The starting design was a nanobody directed at a subunit of the SCF E3 ubiquitin ligase complex.

Target sequence: MAPMKLLSSDNVEIEVEKEVAERSVLIKNMLEDVGDTTVGAPIPIPNVNEGVLRKVIEWCEHHRNDPPQPADEDSDSRKKSTDIEEWDQKFMQVDQEMLFEIILAANYLDIKPLLDVGCKTVANMIKGKSPEEIRKTFNIQNDFTPEEEDQIRRENEWAEDR

Starting nanobody: EVQLLESGGGEVQPGGSLRLSCAASGFTFLSFVMSWYRQAPGKQREWVSHITQSGLTQYAESVKGRFTISRDNAKNTLYLQMSSLRAEDTAVYYCARLDLRGSTATFVWGQGTLVTVKP

The predicted pose of the binder on its target:
């Protein structure tokens, strides 16, 4: 079983087993669409840098033998759960920027179980908290007045372009 | 530009129902946790509910079982179905996007929509 290569947005080749990479529905579809992939040619992943991509691959390697997620397993009779298994909790013990990048990458790569774990992590951090409490949870320098909050909101509209 | 535009507020009798909507634009809607907050006159803005990118929902105890948050990612729209409304639910309801990128948590807020439950 020959490994394949992914090319990060910052042009780093990362070697990964095909089975692990195909936990990403995006990558799986790309491989099926090409049909005749040249051996050794990396698959470009233009929206995920090396650091984030390696974190995603780490998650996919740990979960490589997970069963497919049933579409209706948690349907009518279940309550939604924010429980996260212990390994995933440790995996998500990253700084805020990396947590957000993992969530964006999981969404882009269409890795629904990883997206779910990231979303649960954020949901548990913000549940029941006021805006002021959330700012304290994520930033010890968060002393903004309502007027300053409005200004930061305007500046964050600008930051969306990065 | 990032915009959140709430609608659907109004006056209702106790026990009544309303459906709030929040039309989002200017950002990748499905990439964010979306939330509803509310603010009664003279009080602090309080969390009501949020829905994650994957559809996981959580609710304040005061609204659990009466309110249902949902999102339609194809329409970039967040909803709050409110039922069994009570006088204490009277507030301006705000749609919010929480952004955790960078070194601070920040909110983008809509302008709010007023819900009045007449006693």
């Amino acid at each position: 079983m020959a490994p394949m290569k992914l090319l990060s947005s910052d042009n780093v080749e990362i070697e990964v087993e095909k089975e692990v990479a195909e936990r990403s529905v995006l990558i799986k579809n790309m491989l099926e669409d090409v049909g005749d992939t040249t051996v050794g040619a990396p698959i470009p992943i233009p929206n995920v840098n090396e650091g984030v991509l390696r974190k995603v691959i780490e998650w996919c390697e740990h979960h490589r033998n997970d069963p497919p997620q049933p579409a209706d397993e948690d349907s009518d009779s279940r309550k939604k759960s924010t429980d996260i298994e212990e390994w995933d909790q440790k995996f998500m013990q990253v700084d805020q920027e990396m947590l957000f990048e993992i969530i964006l990458a999981a969404n882009y790569l269409d890795i629904k179980p990883l997206l779910d774990v990231g979303c649960k992590t954020v949901a548990n951090m913000i549940k029941g908290k006021s805006p002021e409490e959330i700012r304290k949870t994520f930033n010890i320098q968060n002393d903004f007045t309502p007027e300053e909050e409005d200004q930061i909101r305007r500046e964050n509209e600008w930051a969306e372009d990065r | 530009e990032v915009q959140l535009l709430e609608s659907g507020g109004g006056e209702v009798q106790p026990g009544g129902s309303l459906r709030l909507s929040c039309a989002a634009s200017g950002f990748t809607f499905l990439s964010f946790v979306m939330s509803w907050y509310r603010q009664a006159p003279g009080k602090q803005r309080e969390w009501v509910s949020h829905i994650t990118q994957s559809g996981l929902t959580q609710y304040a105890e005061s609204v659990k079982g009466r309110f249902t948050i949902s999102r339609d990612n194809a329409k970039n729209t967040l909803y709050l179905q409110m039922s069994s409304l009570r006088a204490e639910d009277t507030a301006v309801y705000y749609c919010a996007r929480l952004d955790l990128r960078g070194s601070t948590a920040t909110f983008v807020w809509g302008q709010g929509t007023l819900v009045t439950v007449k006693p």

All structures and binding effects here were computed, and none was tested experimentally. Numbering runs sequentially along each chain rather than by an antibody scheme, and residues are the binder's unless marked as the target's.

In CDR2, His50 lay against target Ala123, Ile126 and Lys127, and Thr52 against target Cys119. In CDR3, Leu98, Leu100 and Phe107 covered a hydrophobic surface formed by target Val122, Ile126, Pro131, Ile134 and Phe138, while Arg101 formed a salt bridge with target Glu160. The framework also took part, with Tyr37 and Trp109 meeting target Pro131.

## Variant 1

The prediction was that p.Leu30Ile, p.Thr52Lys and p.Thr104Ala together weakened binding. Thr52 had rested on target Cys119 and Thr104 on target Asn139. A long, charged lysine may have fitted poorly against the cysteine, but the variant could not be placed reliably, so the cause stayed uncertain.

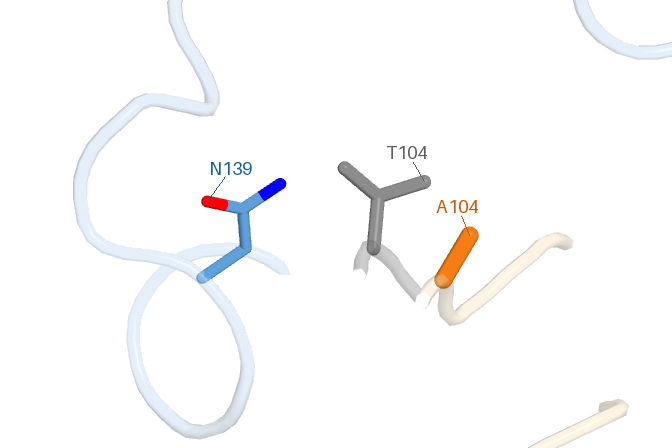
The p.Thr104Ala swap near target Asn139, overlaid on the earlier pose, with the old side chain gray, the new one orange and the target blue. These views use one predicted model apiece and draw its polar contacts as dashes; the text counts only contacts that most of the models share.

## Variant 2

For p.Leu98Glu, p.Phe107Tyr and p.Val108Thr, the computed effect on binding was unfavorable. No dependable pose emerged. Leu98 had contacted target Ile126 and Ile134, and Phe107 target Pro131 and Ile134. Burying a carboxylate or hydroxyl there would probably cost hydration without offering a polar partner.

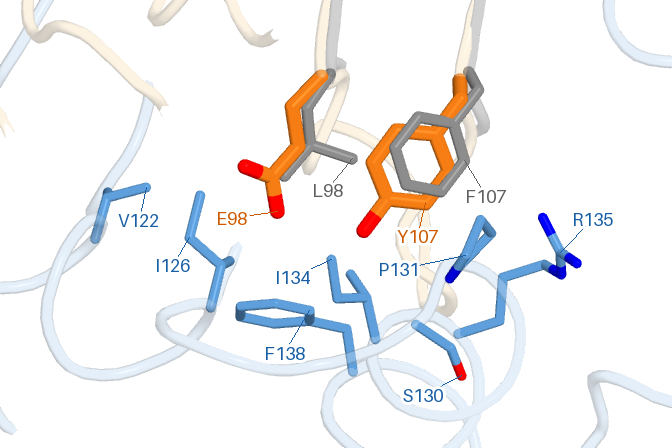
The p.Leu98Glu and p.Phe107Tyr swaps on the earlier pose, near target Ile126, Pro131 and Ile134.

## Variant 3

The swaps p.Leu30Tyr, p.Asp99Tyr and p.Thr104Leu left the binder's predicted hold looser. Replacing Asp99 removed a negative charge close to target Glu160, which might have helped, but all three side chains grew. The modelled complex was too uncertain to show whether bulk was responsible.

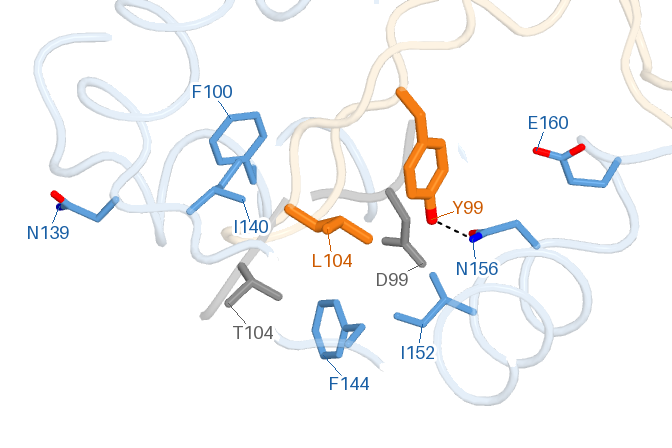
The p.Thr104Leu and p.Asp99Tyr swaps with target Phe100, Asn139 and Glu160.

## Variant 4

Here p.Ser54Trp, p.Thr106His and p.Phe107Ile kept predicted binding about steady. In a shifted pose, Trp54 reached target Leu115 and Cys119, whereas the smaller Ile107 kept target Pro131 but lost target Ile134. Gains and losses may have cancelled, and the start remained the best design so far.

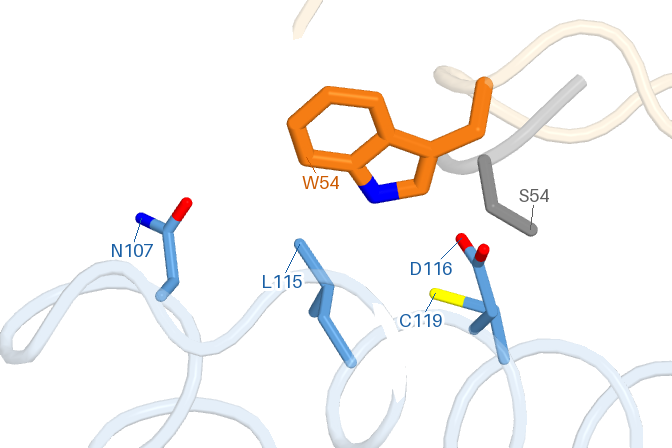
The p.Ser54Trp swap with target Leu115, Asp116 and Cys119.

## Variant 5

With p.Val33Thr, p.His50Arg and p.Arg97Ile, the modelled binding outlook was negative. Arginine at 50 would bring positive charge near target Lys127, and threonine at 33 a hydroxyl near target Val122 and Ile126. Both seemed poor matches, though no trustworthy pose confirmed either.

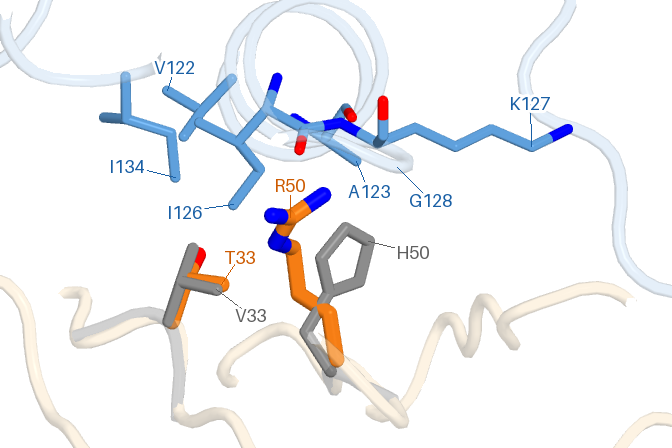
The p.His50Arg and p.Val33Thr swaps on the earlier pose, near target Val122, Ile126 and Lys127.

## Variant 6

Combining p.Gln53Leu, p.Gln58Glu and p.Leu100Gly was a large predicted gain for binding. Where glutamine had only grazed the surface, Leu53 settled against target Asn107 and Leu115. Glu58 hydrogen-bonded to target Ser81 and put negative charge beside target Lys127.

Gly100 gave up leucine's contacts with target Val122 and Phe138, but the binder moved, bringing CDR1's Phe32 onto target Ile103 and Leu104, and Val33 onto target Ile126. Removing bulk may have allowed this seating, although no swap was tested alone. All three were carried forward.

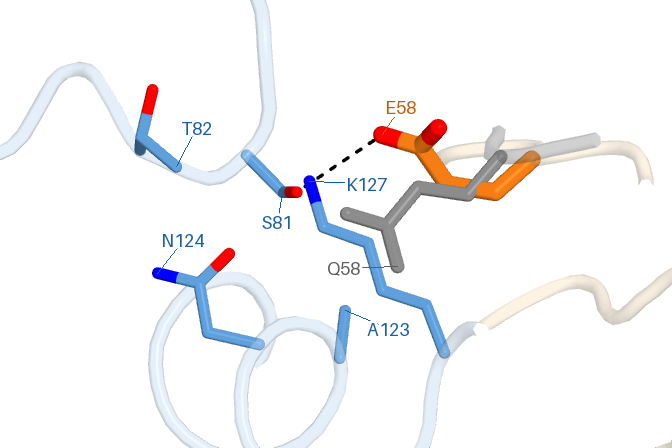
The p.Gln58Glu swap with target Ser81, Thr82 and Lys127.

## Variant 7

The expectation for p.Ser54Lys, p.Glu58Tyr and p.Asp99Ser was much weaker binding. Tyrosine removed the carboxylate that had bonded to target Ser81 and sat beside target Lys127. That was a plausible cost, but without a credible pose the new contacts were unknown.

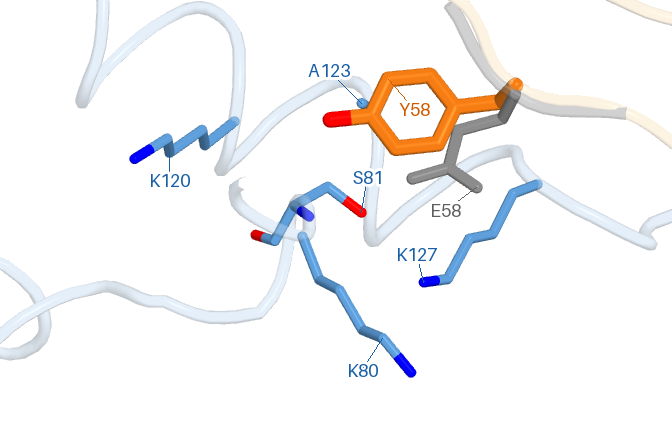
The p.Glu58Tyr swap on the earlier pose, near target Ser81 and Lys127.

## Variant 8

For p.Phe32Leu, p.Ser54Asn and p.Ser103Pro, the computed effect was strongly favorable. Leu32 retained target Phe100 and Ile103 while releasing target Leu104. Asn54 added target Leu115 and a backbone hydrogen bond with target Arg78, and Pro103 made another with target Gln96.

As the pose adjusted, Val33 reached target Val122 and Arg101 formed a salt bridge with target Glu101. Better polar pairing around the hydrophobic contacts may explain the gain. This became the best design so far.

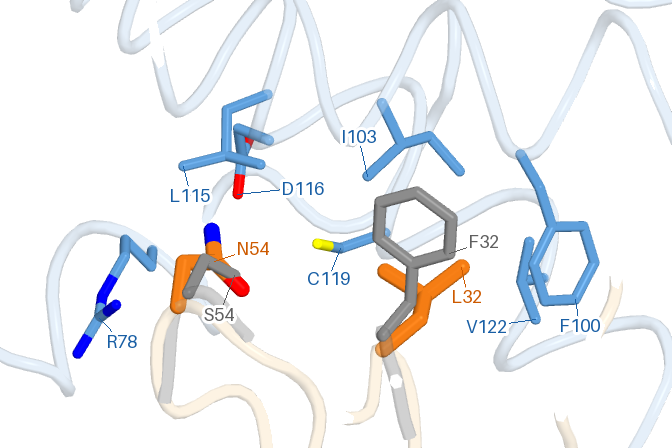
The p.Phe32Leu and p.Ser54Asn swaps with target Arg78, Phe100, Ile103 and Cys119.

## Variant 9

Together, p.Gly100Leu, p.Pro103Ser and p.Thr104Gly left the modelled hold looser than in the best design so far. Leu100 gained target Phe100, Ile103 and Leu104, but the binder shifted, separating Leu98 from target Phe100 and Val33 from target Val122. Both recent backbone hydrogen bonds disappeared. The new contacts apparently did not repay those lost.

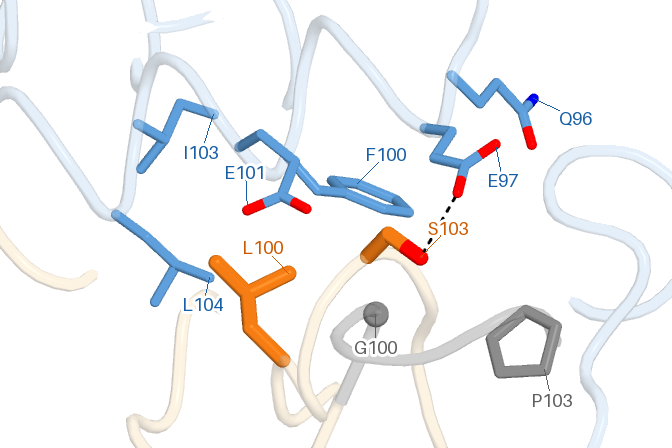
The p.Gly100Leu and p.Pro103Ser swaps with target Glu97, Phe100 and Leu104.

## Variant 10

Here p.Ser31Pro, p.Val33Ile and p.Arg101Tyr sharply lowered predicted binding. Tyr101 lay against target Glu97 and Phe100, losing arginine's salt bridge to target Glu101, while Ile33 added target Ala123. Losing a positive charge beside this acidic helix may have mattered, and Pro31, though off the interface, could have constrained CDR1.

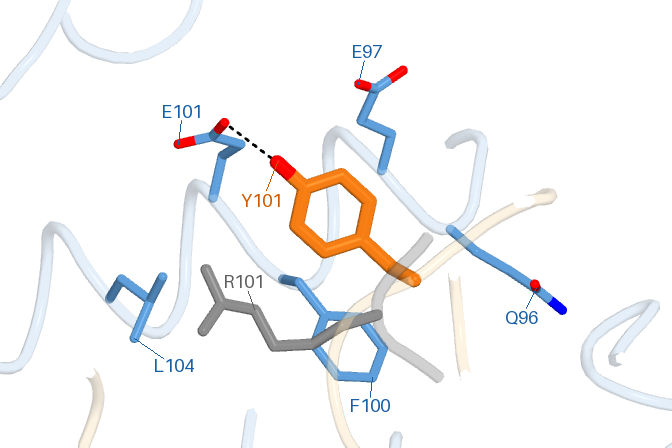
The p.Arg101Tyr swap with target Glu97, Phe100 and Glu101.

## Variant 11

With p.Leu32Val, p.His50Met and p.Pro103Ser, the computed binding outlook was positive. Compact Val32 kept target Phe100 and Ile103 and added target Leu104. Met50 left target Lys127 but stayed on target Ala123 and Ile126, which plausibly suited its flexible, nonpolar chain. Ser103 lost the bond to target Gln96, suggesting that bond was dispensable. All three swaps were kept.

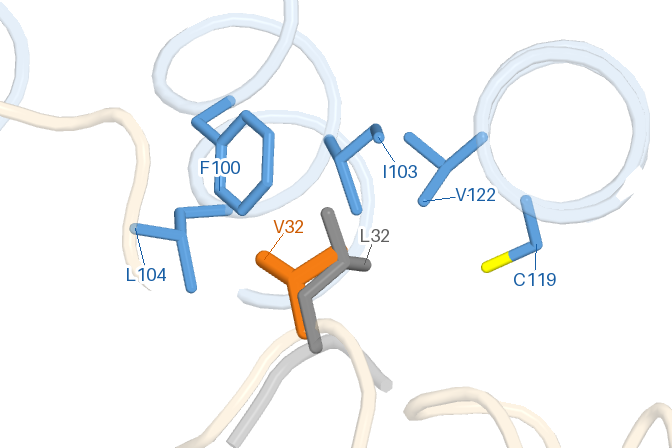
The p.Leu32Val swap with target Phe100, Ile103 and Leu104.

## Variant 12

The set p.Leu56Pro, p.Arg101Gln and p.Ala105Ser was a large predicted loss for binding. Pro56 lost target Lys120, Gln101 traded target Glu101 and Leu104 for target Ile152, and Ser105 only brushed target Ile140, where alanine had sat closely. The whole binder moved too, so blame could not be apportioned.

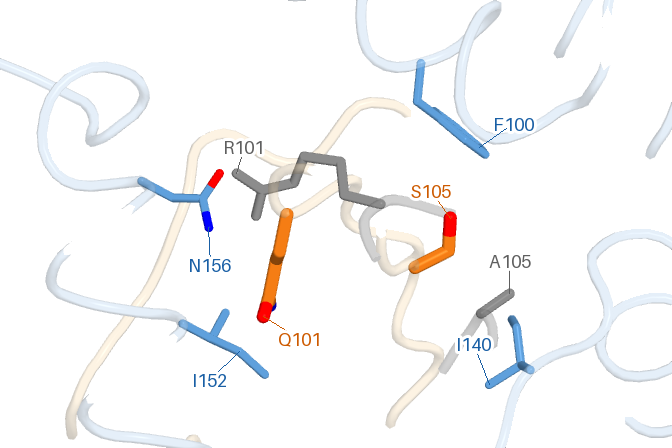
The p.Arg101Gln and p.Ala105Ser swaps near target Ile140 and Ile152, with the old binder overlaid on the new pose.

## Variant 13

The prediction was that p.Gly55Ala, p.Leu98Met and p.Phe107Lys greatly weakened binding. Met98 lost target Ile126 and Ile134, and Lys107 kept none of phenylalanine's contacts. In the altered pose, Val32 also left its patch. A charged lysine was probably a poor substitute for a ring on this largely nonpolar surface.

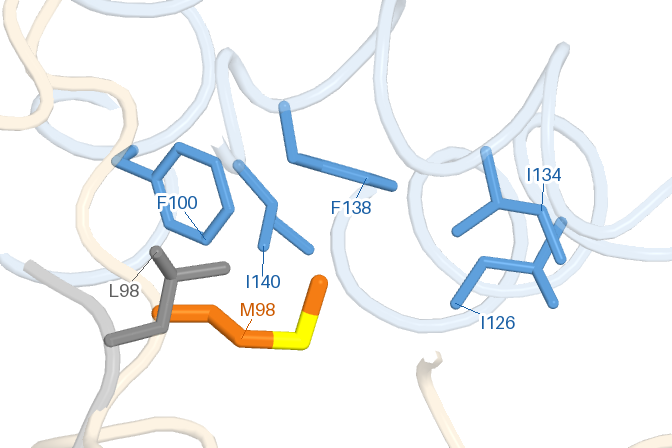
The p.Leu98Met swap with target Phe100, Ile126, Ile134 and Phe138.

## Variant 14

For p.Val32Leu, p.Asn54Asp and p.Gly100Leu, the modelled effect was unfavorable. Asp54 gained a backbone hydrogen bond with target Lys79 but sat near target Asp116, inviting repulsion. Leu32 exchanged target Leu104 for target Val122, and as Leu100 met target Phe100, Leu98 again lost it.

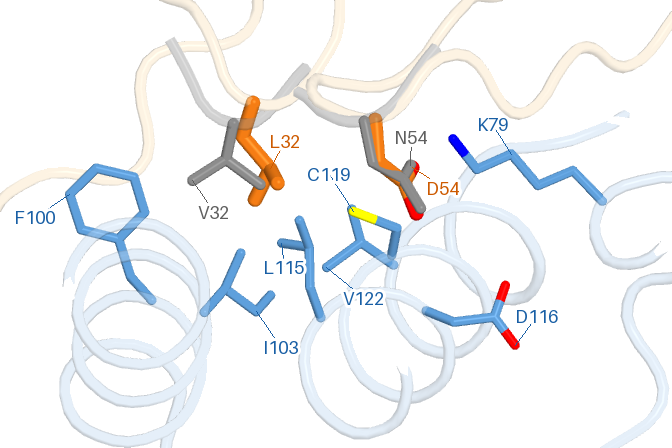
The p.Asn54Asp and p.Val32Leu swaps with target Lys79, Phe100 and Asp116.

## Variant 15

The swaps p.Val32Leu, p.Leu56Trp and p.Gly100Gln loosened the expected hold. Trp56 simply kept target Lys120. Gln100 lay along target Gln96, Glu97 and Phe100, but the pose changed: Leu32 and Arg101 both lost target Leu104, and Leu98 lost target Ile134. Extra bulk may have disturbed the seating.

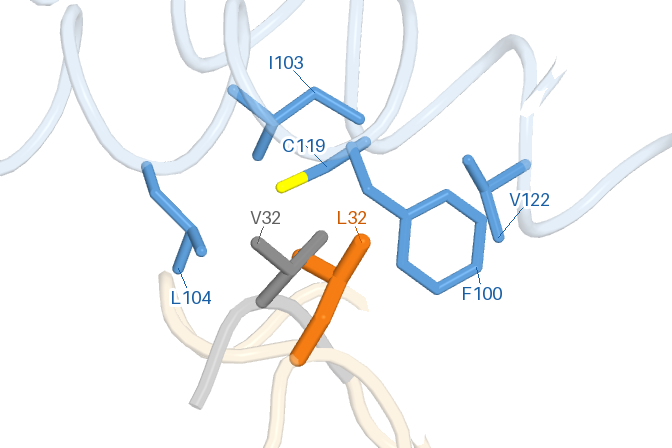
The p.Val32Leu swap with target Phe100, Ile103 and Leu104.

## Variant 16

Here p.Val33Leu, p.Asn54Tyr and p.Ala105Gln lowered computed binding. Leu33 kept valine's partners and Tyr54 spread onto target Lys112 and Asp116. However, Gln105 lost target Ile140 and Leu98 lost target Ile134, suggesting that these nonpolar contacts outweighed the added ones.

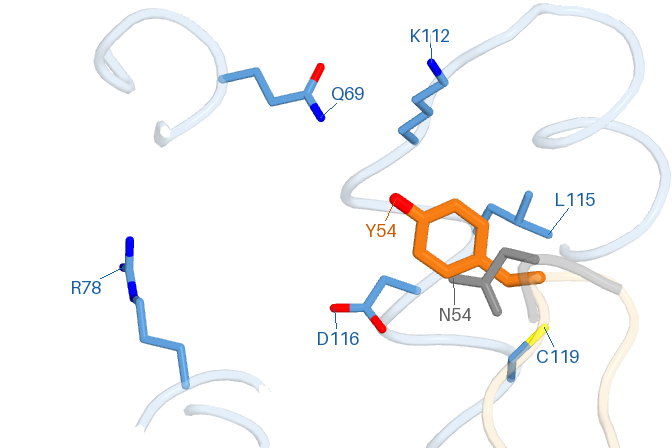
The p.Asn54Tyr swap with target Lys112, Leu115, Asp116 and Cys119.

## Variant 17

With p.Asn54Ser, p.Leu98His and p.Gly100Leu, the predicted binding outlook was negative. Ser54 preserved asparagine's contacts, but the more polar His98 retained only target Ile126. Leu100 took over target Phe100 and Phe138, apparently without compensating.

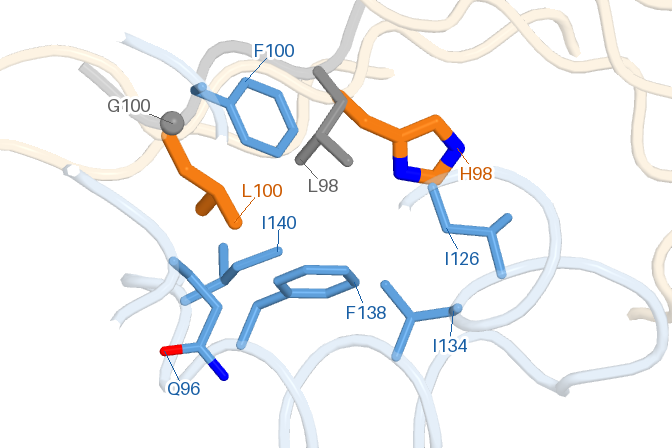
The p.Leu98His and p.Gly100Leu swaps with target Phe100, Ile126 and Phe138.

## What the predictions favored

Variant 11 was the best overall, with a confidently modelled interface and far better predicted binding than the start. It carried p.Phe32Val, p.His50Met, p.Gln53Leu, p.Ser54Asn, p.Gln58Glu and p.Leu100Gly.

Final nanobody: EVQLLESGGGEVQPGGSLRLSCAASGFTFLSVVMSWYRQAPGKQREWVSMITLNGLTEYAESVKGRFTISRDNAKNTLYLQMSSLRAEDTAVYYCARLDGRGSTATFVWGQGTLVTVKP

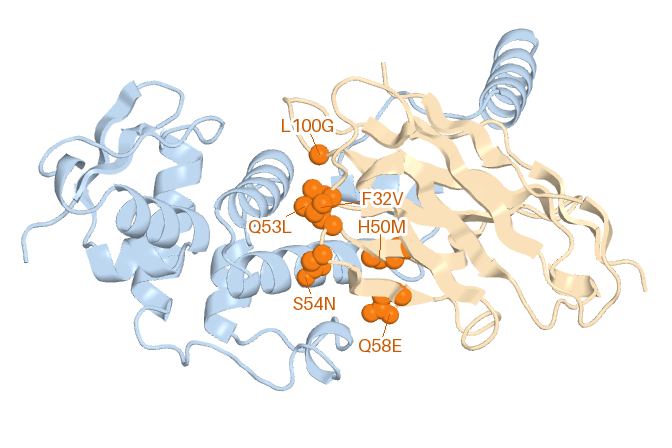
The final complex, with the target pale blue, the binder pale orange and side chains differing from the start as orange spheres.

The predictions favored nonpolar side chains across the target's helices: Val32 on target Phe100, Ile103 and Leu104, Val33 and Met50 around target Ile126, and Leu98 among target Phe100, Ile126, Ile134 and Phe138. Small Ala105 and aromatic Phe107 covered target Ile140, with framework aromatics at target Pro131. Around this core, they favored Leu53 by target Asn107, a neutral residue at 54, acidic Glu58 paired with target Ser81 and Lys127, and basic Arg101 beside target Glu101.

They disfavored polar groups at 98, charge at 54 or 107, losing the charge at 58 or 101, and refilling the space left by Gly100. Because swaps always came in groups, each preference remained an inference, but added contacts repeatedly failed to help when the existing hydrophobic ones were lost.